The target is a helix-turn-helix transcriptional regulator from Alistipes.

Target sequence: MEQKKQRRDEELLQKIILRVKELRRLHDHQSQEELAEATGLGIAQLESGKNFPNLTTITIICKFYNITLDEFFAPLNYPPKDK

Starting binder sequence: MSEEQRERVKRLSRILLYYVYVNGEDIDEEELEEALEWVKEVYDELGASEEEFEEFVREVREVLAENS

Nothing here was measured experimentally; all structures and binding effects are computational predictions.

## Variant 1: Asn67→His

When introduced into this binder, Asn67→His has essentially no predicted effect on binding. In the binder's third helix, Asn67 hydrogen-bonds to target Arg7, whereas histidine finds no lasting partner. Elsewhere, binder Glu31 gains a hydrogen bond to target Thr56, and binder Asn23 leaves target Phe52. The starting design remains the template, the best design so far and the basis for the next variant.

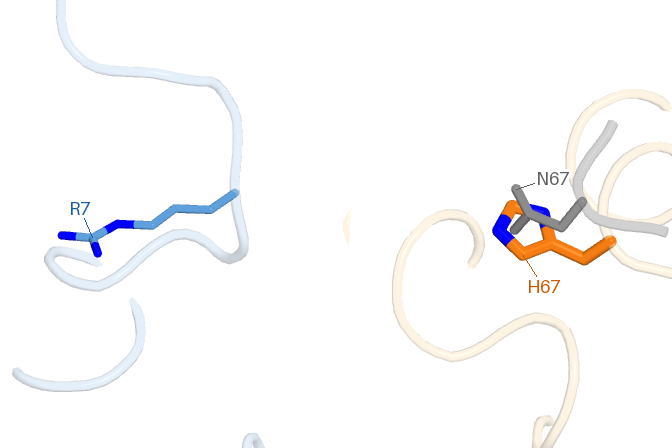
Asn67→His near target Arg7, with the old side chain in gray, the new one in orange and the target in blue. The close-ups each come from a single predicted structure, whose polar contacts are dashed; some don't hold up in repeat predictions, and the text doesn't count them.

## Variant 2: Tyr19→Phe and Trp38→Tyr

The takeaway for Tyr19→Phe with Trp38→Tyr is that predicted binding holds steady. In the binder's first helix, Phe19 keeps the tyrosine's largely nonpolar surroundings, including target Phe52, Leu55 and Phe73, but loses its hydrogen bonds to the backbone of target Pro53 and Asn54. In the second helix, Tyr38 retains target Thr59 and Lys63, adds Cys62 and Leu69, and bonds to the Ile67 backbone. Loss and gain may cancel, and neither substitution is kept.

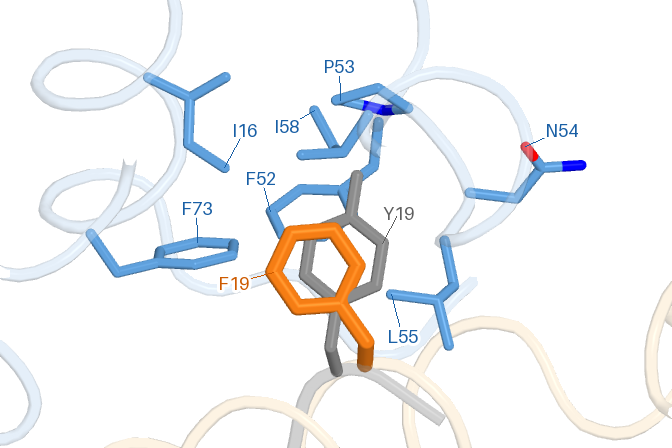
Tyr19→Phe among target Ile16, Phe52, Pro53, Asn54, Leu55, Ile58 and Phe73.

## Variant 3: Glu41→Met

If we introduce Glu41→Met, we can expect steady binding. This second-helix position gives up a salt bridge to target Lys63, and methionine makes no stable contact in return. Binder Glu34 takes over the lysine, which may compensate, although binder Tyr18 also loses its hydrogen bond to target Asp9. The template is unchanged.

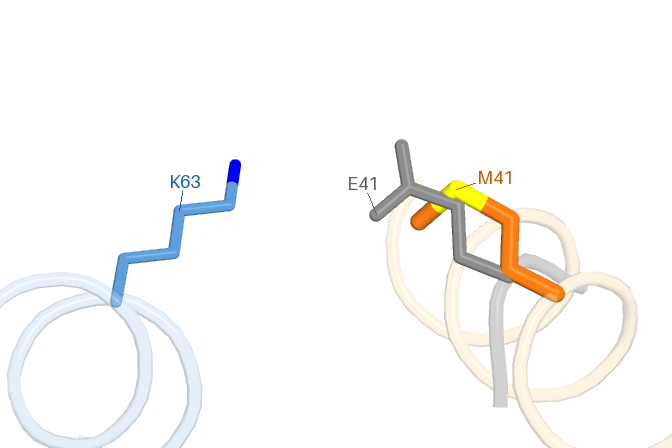
Glu41→Met near target Lys63.

## Variant 4: Asn67→Asp

In this binder, Asn67→Asp makes no appreciable difference to modelled binding. Despite its negative charge, aspartate does not preserve the hydrogen bond to target Arg7 and only grazes target Lys5. Binder Asn23 again leaves target Phe52. As with histidine, the bond to the arginine appears dispensable. The template keeps Asn67.

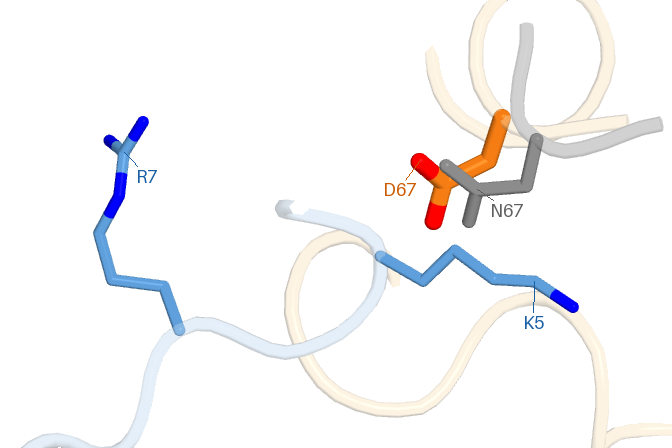
Asn67→Asp near target Lys5 and Arg7.

## Variant 5: Tyr21→Glu

For Tyr21→Glu, the takeaway is that computed binding stays about level. Tyr21, in the binder's first helix, makes a backbone hydrogen bond with target Arg7, while glutamate has no persistent contact. That bond seems to contribute little, and the substitution is not adopted.

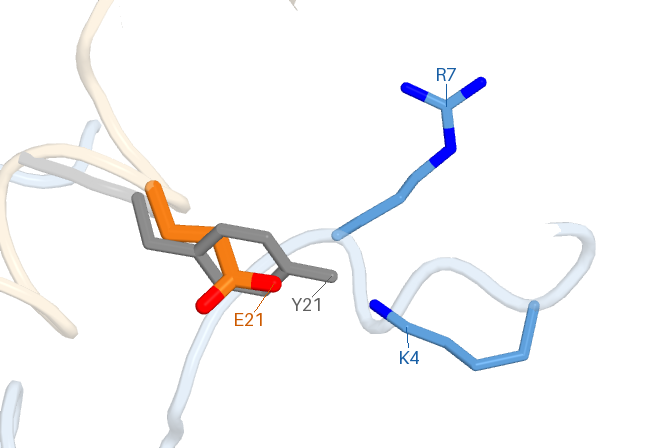
Tyr21→Glu near target Lys4 and Arg7.

## Variant 6: Trp38→Met

If we introduce Trp38→Met, we see much tighter predicted binding. Tryptophan lies against target Thr59 and Lys63; methionine keeps both and also reaches Leu69. Binder Ile27 now meets target Leu55, and binder Glu34 pairs with target Lys63. Binder Tyr19 gains a hydrogen bond to the target's Leu55 backbone while leaving its Phe73.

Tyr38 also reached target Leu69, without net benefit in its double variant, so that contact alone is an unlikely explanation. A slim, flexible side chain may let the surfaces settle together better than a ring does. This variant becomes the template.

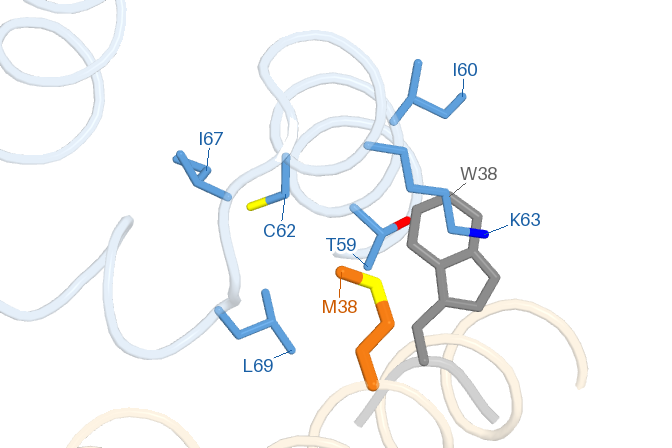
Trp38→Met among target Thr59, Cys62, Lys63 and Leu69.

## Variant 7: Arg8→Ile

When introduced into the new template, Arg8→Ile is predicted to impair binding severely. Arg8, in the binder's first helix, rests against target Asp70 and forms a salt bridge with it. Isoleucine has neither the charge nor the reach for this, a plausible cause, but the variant cannot be placed reliably on the target and its contacts are unknown. Arginine stays.

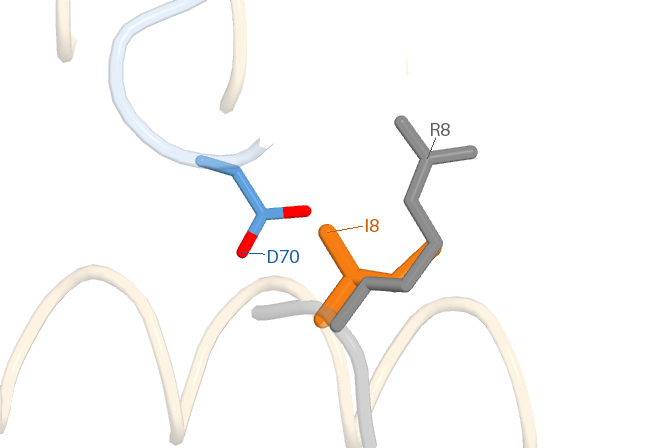
Arg8→Ile near target Asp70.

## Variant 8: Asn23→Ser

The takeaway for Asn23→Ser is that modelled binding deteriorates. Late in the binder's first helix, asparagine leans on target Phe52, which the shorter serine scarcely reaches. Binder Val22 picks up that ring and binder Tyr19 adds nonpolar contacts, but target Leu55 loses both its backbone bond to Tyr19 and its contact with binder Ile27. The exchange appears unfavorable, and Asn23 is retained.

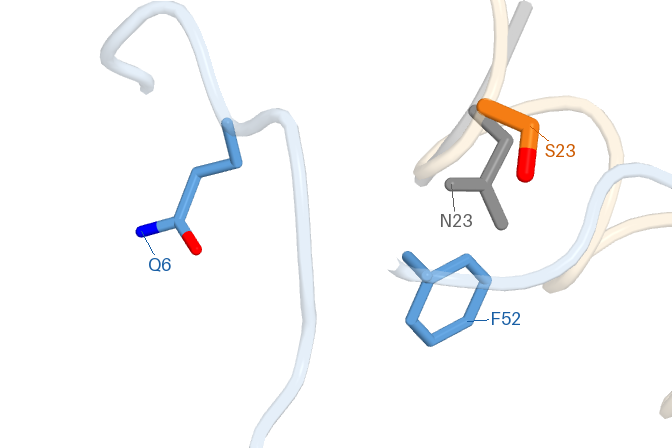
Asn23→Ser near target Gln6 and Phe52.

## Variant 9: Arg14→Pro and Glu34→Asp

If we introduce Arg14→Pro and Glu34→Asp, we can expect far looser binding. In the template, binder Arg14 brushes target Pro79 and binder Glu34 pairs with target Lys63. No trustworthy arrangement emerges for the variant. Proline may disrupt the first helix, and the shorter aspartate may miss the lysine, but their effects cannot be separated. Both are discarded.

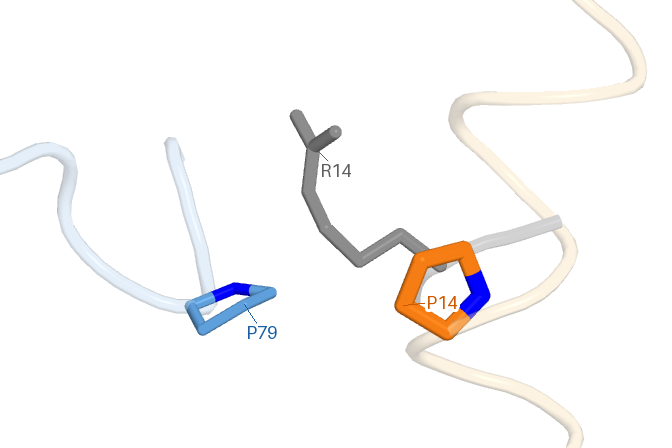
Arg14→Pro near target Pro79.

## Variant 10: Leu12→Glu and Tyr18→Trp

Introduced together into the binder's first helix, Leu12→Glu and Tyr18→Trp impair predicted binding. Leucine sits against target Leu69 and Asp70. Glutamate still touches Leu69 and bonds to the backbone of both, but brings a like charge near Asp70, whose salt bridge with binder Arg8 disappears. Tryptophan keeps the tyrosine's contacts with target Tyr78 and Pro79 but loses target Leu12 and the hydrogen bond to target Asp9. Either substitution could be responsible, and neither is kept.

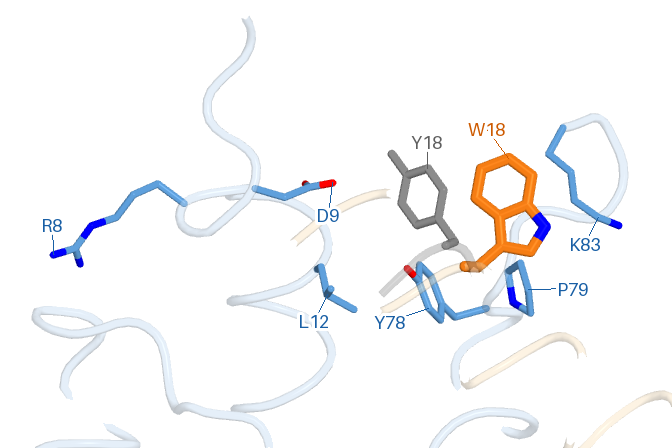
Tyr18→Trp among target Asp9, Leu12, Tyr78 and Pro79.

## Variant 11: Tyr18→Phe

For Tyr18→Phe, the takeaway is that computed binding deteriorates sharply. Without the hydroxyl, the ring still touches target Asp9 and Leu12, but loses the hydrogen bond to Asp9 and its hold on target Tyr78 and Pro79. Binder Arg11 loses a salt bridge to target Asp70, and contacts around target Leu55 thin out. The hydroxyl probably positions the ring between two target segments. The template keeps tyrosine.

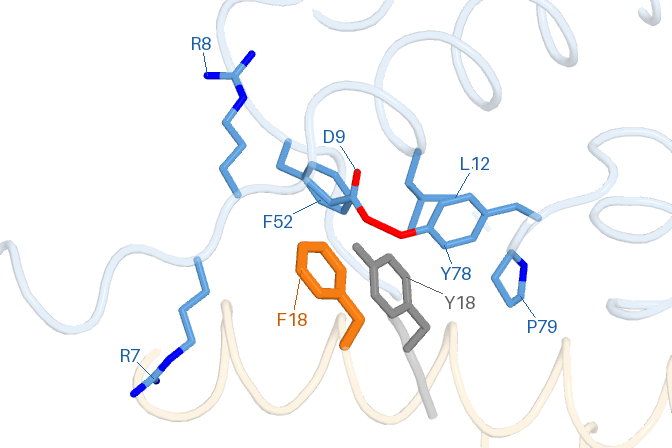
Tyr18→Phe among target Asp9, Leu12, Phe52, Tyr78 and Pro79.

## Variant 12: Leu16→Phe

If we introduce Leu16→Phe, the prediction is tighter binding. In the template, this first-helix leucine touches target Phe73; phenylalanine lies against target Leu55 instead. The larger ring may cover that nonpolar side chain more fully, alongside binder Tyr19 and Ile27. Phe16 joins Met38 in the template.

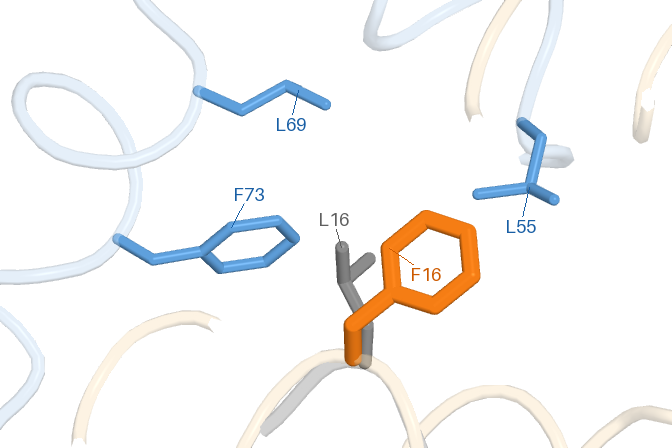
Leu16→Phe among target Leu55, Leu69 and Phe73.

## Variant 13: Leu12→Thr

When introduced into this binder, Leu12→Thr greatly impairs modelled binding. Leucine fits against target Leu69 and Asp70, which threonine hardly reaches. Binder Arg14 also loses hydrogen bonds to the backbone of target Pro79 and Pro80, and binder Tyr18 loses its bond to target Asp9. The position seems to need nonpolar bulk, consistent with the earlier variant containing glutamate. Leucine stays.

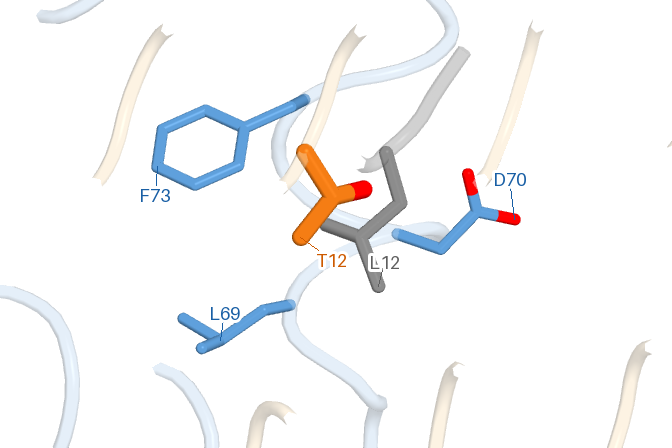
Leu12→Thr near target Leu69, Asp70 and Phe73.

## Variant 14: Tyr18→Lys

The takeaway for Tyr18→Lys is that predicted binding falls steeply. Lysine forms a salt bridge with target Asp9 and still touches Tyr78, but gives up target Leu12 and Pro79. Binder Arg14 again loses its bonds to the target backbone. Taken with phenylalanine and tryptophan, this suggests that the site needs a ring and a well-placed hydrogen-bond donor together. Tyr18 is retained.

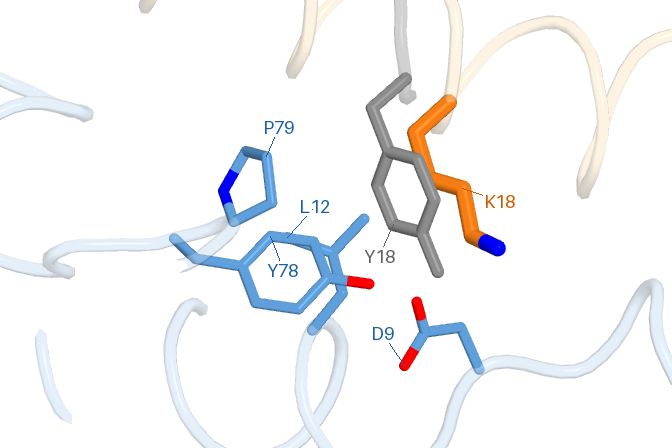
Tyr18→Lys among target Asp9, Leu12, Tyr78 and Pro79.

## Variant 15: Val22→Met and Glu45→Lys

If we introduce Val22→Met and Glu45→Lys, we can expect tighter binding. In the binder's first helix, valine touches target Asp9, and the longer methionine extends to target Arg7 as well. That arginine gains hydrogen bonds with binder Tyr21 and Asn67, while binder Tyr19 leaves target Ile58.

In the binder's second helix, Glu45 only skims target Thr68, and lysine skims both Thr68 and Glu71. A positive charge may suit this acidic neighborhood, but neither substitution can be credited alone. Both enter the template.

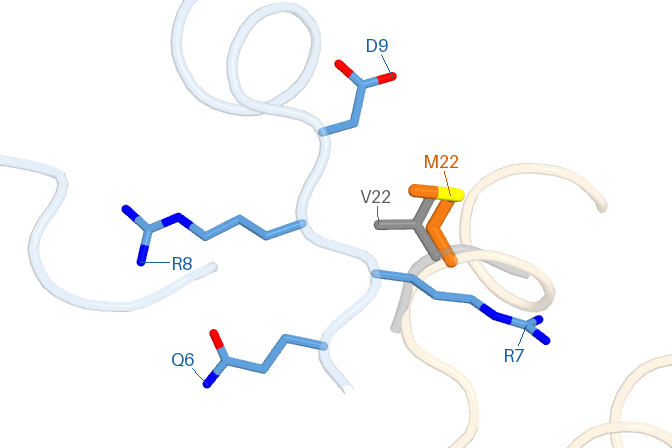
Val22→Met near target Gln6, Arg7, Arg8 and Asp9.

## Variant 16: Tyr21→Arg

Introduced into this template, Tyr21→Arg improves computed binding. Tyrosine rests against target Arg7 and makes a backbone hydrogen bond with it, whereas the new arginine has no consistent partner. Binder Glu31 gains contact with target Asn54, and binder Met22 leaves target Asp9. These contacts do not explain the improvement. Arg21 is carried forward.

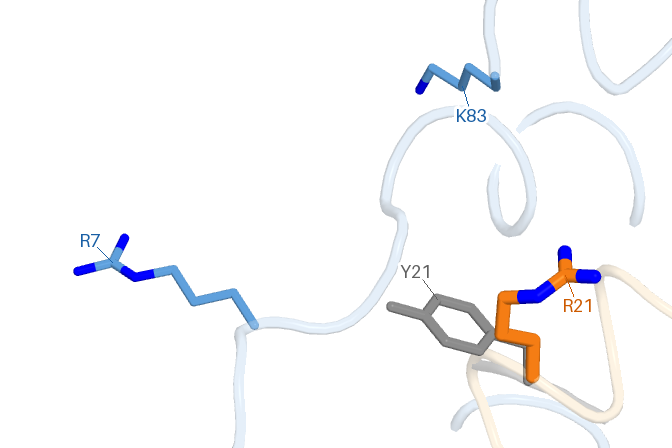
Tyr21→Arg near target Arg7 and Lys83.

## Variant 17: Tyr19→Leu

For Tyr19→Leu, the takeaway is that modelled binding weakens. Tyrosine lies against target Phe52, Asn54 and Leu55 and bonds to the backbone of Pro53 and Leu55. Leucine keeps only the packing with Phe52 and Leu55, and the binder shifts, rearranging the contacts of its Arg11, Leu12 and Arg14. Since phenylalanine was tolerated, albeit in a double variant on an earlier template, the ring may matter more than the hydroxyl. Tyrosine stays.

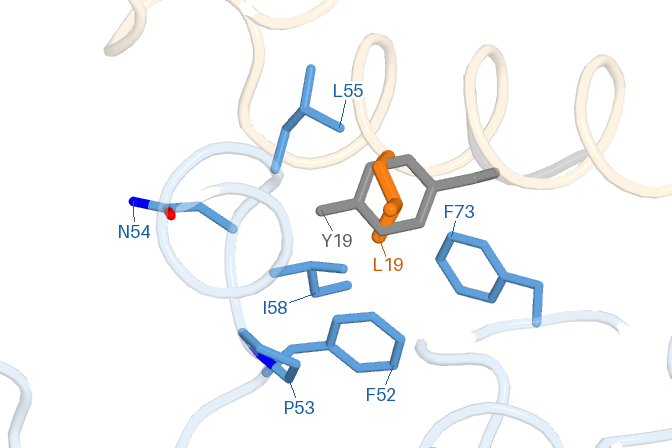
Tyr19→Leu among target Phe52, Pro53, Asn54 and Leu55.

## Variant 18: Val42→Thr

If we introduce Val42→Thr, we see looser predicted binding. Valine, in the binder's second helix, nestles against target Thr68 and Asp70, while threonine makes only glancing contact with these and Leu69. The two side chains are similar in shape, so trading a methyl group for a hydroxyl is the likely cost. The template keeps Val42.

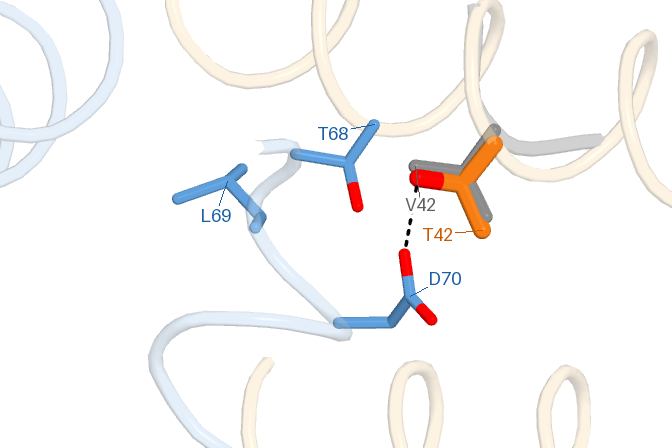
Val42→Thr near target Thr68, Leu69 and Asp70.

## The resulting design

The best design overall is variant 16, which carries Leu16→Phe, Tyr21→Arg, Val22→Met, Trp38→Met and Glu45→Lys. It is predicted to bind far better than the starting design, and its interface is modelled with confidence.

Final binder sequence: MSEEQRERVKRLSRIFLYYVRMNGEDIDEEELEEALEMVKEVYDKLGASEEEFEEFVREVREVLAENS

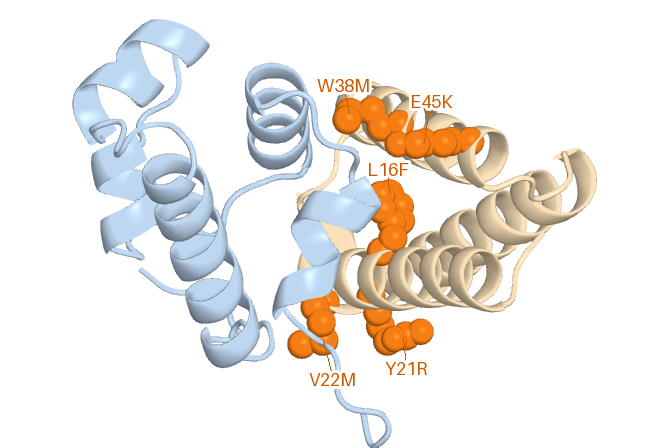
The whole final complex, with the target in pale blue, the binder in pale orange and the side chains that differ from the start as orange spheres.

## What the target wants from a binder

The predictions favor an interface carried by the binder's first two helices. Tyrosine at position 18 supplies a hydroxyl for target Asp9 and a ring for target Leu12, Tyr78 and Pro79. Around target Phe52 and Leu55, the preference is for aromatic residues at binder positions 16 and 19, with asparagine at 23. The target stretch from Thr68 to Asp70 is best served by binder Arg8 for the salt bridge, nonpolar Leu12 and Val42, and a flexible methionine at 38. Binder Met22 and Lys45 are favored as a pair, and Arg21 for reasons that remain unclear, while positions 41 and 67 tolerate the substitutions tried.

The predictions argue against replacing binder Tyr18, removing the charge at position 8 or the ring at 19, shortening residue 23, or placing polar side chains at 12 and 42. Proline within the first helix is probably also best avoided, although it was tried only alongside another substitution.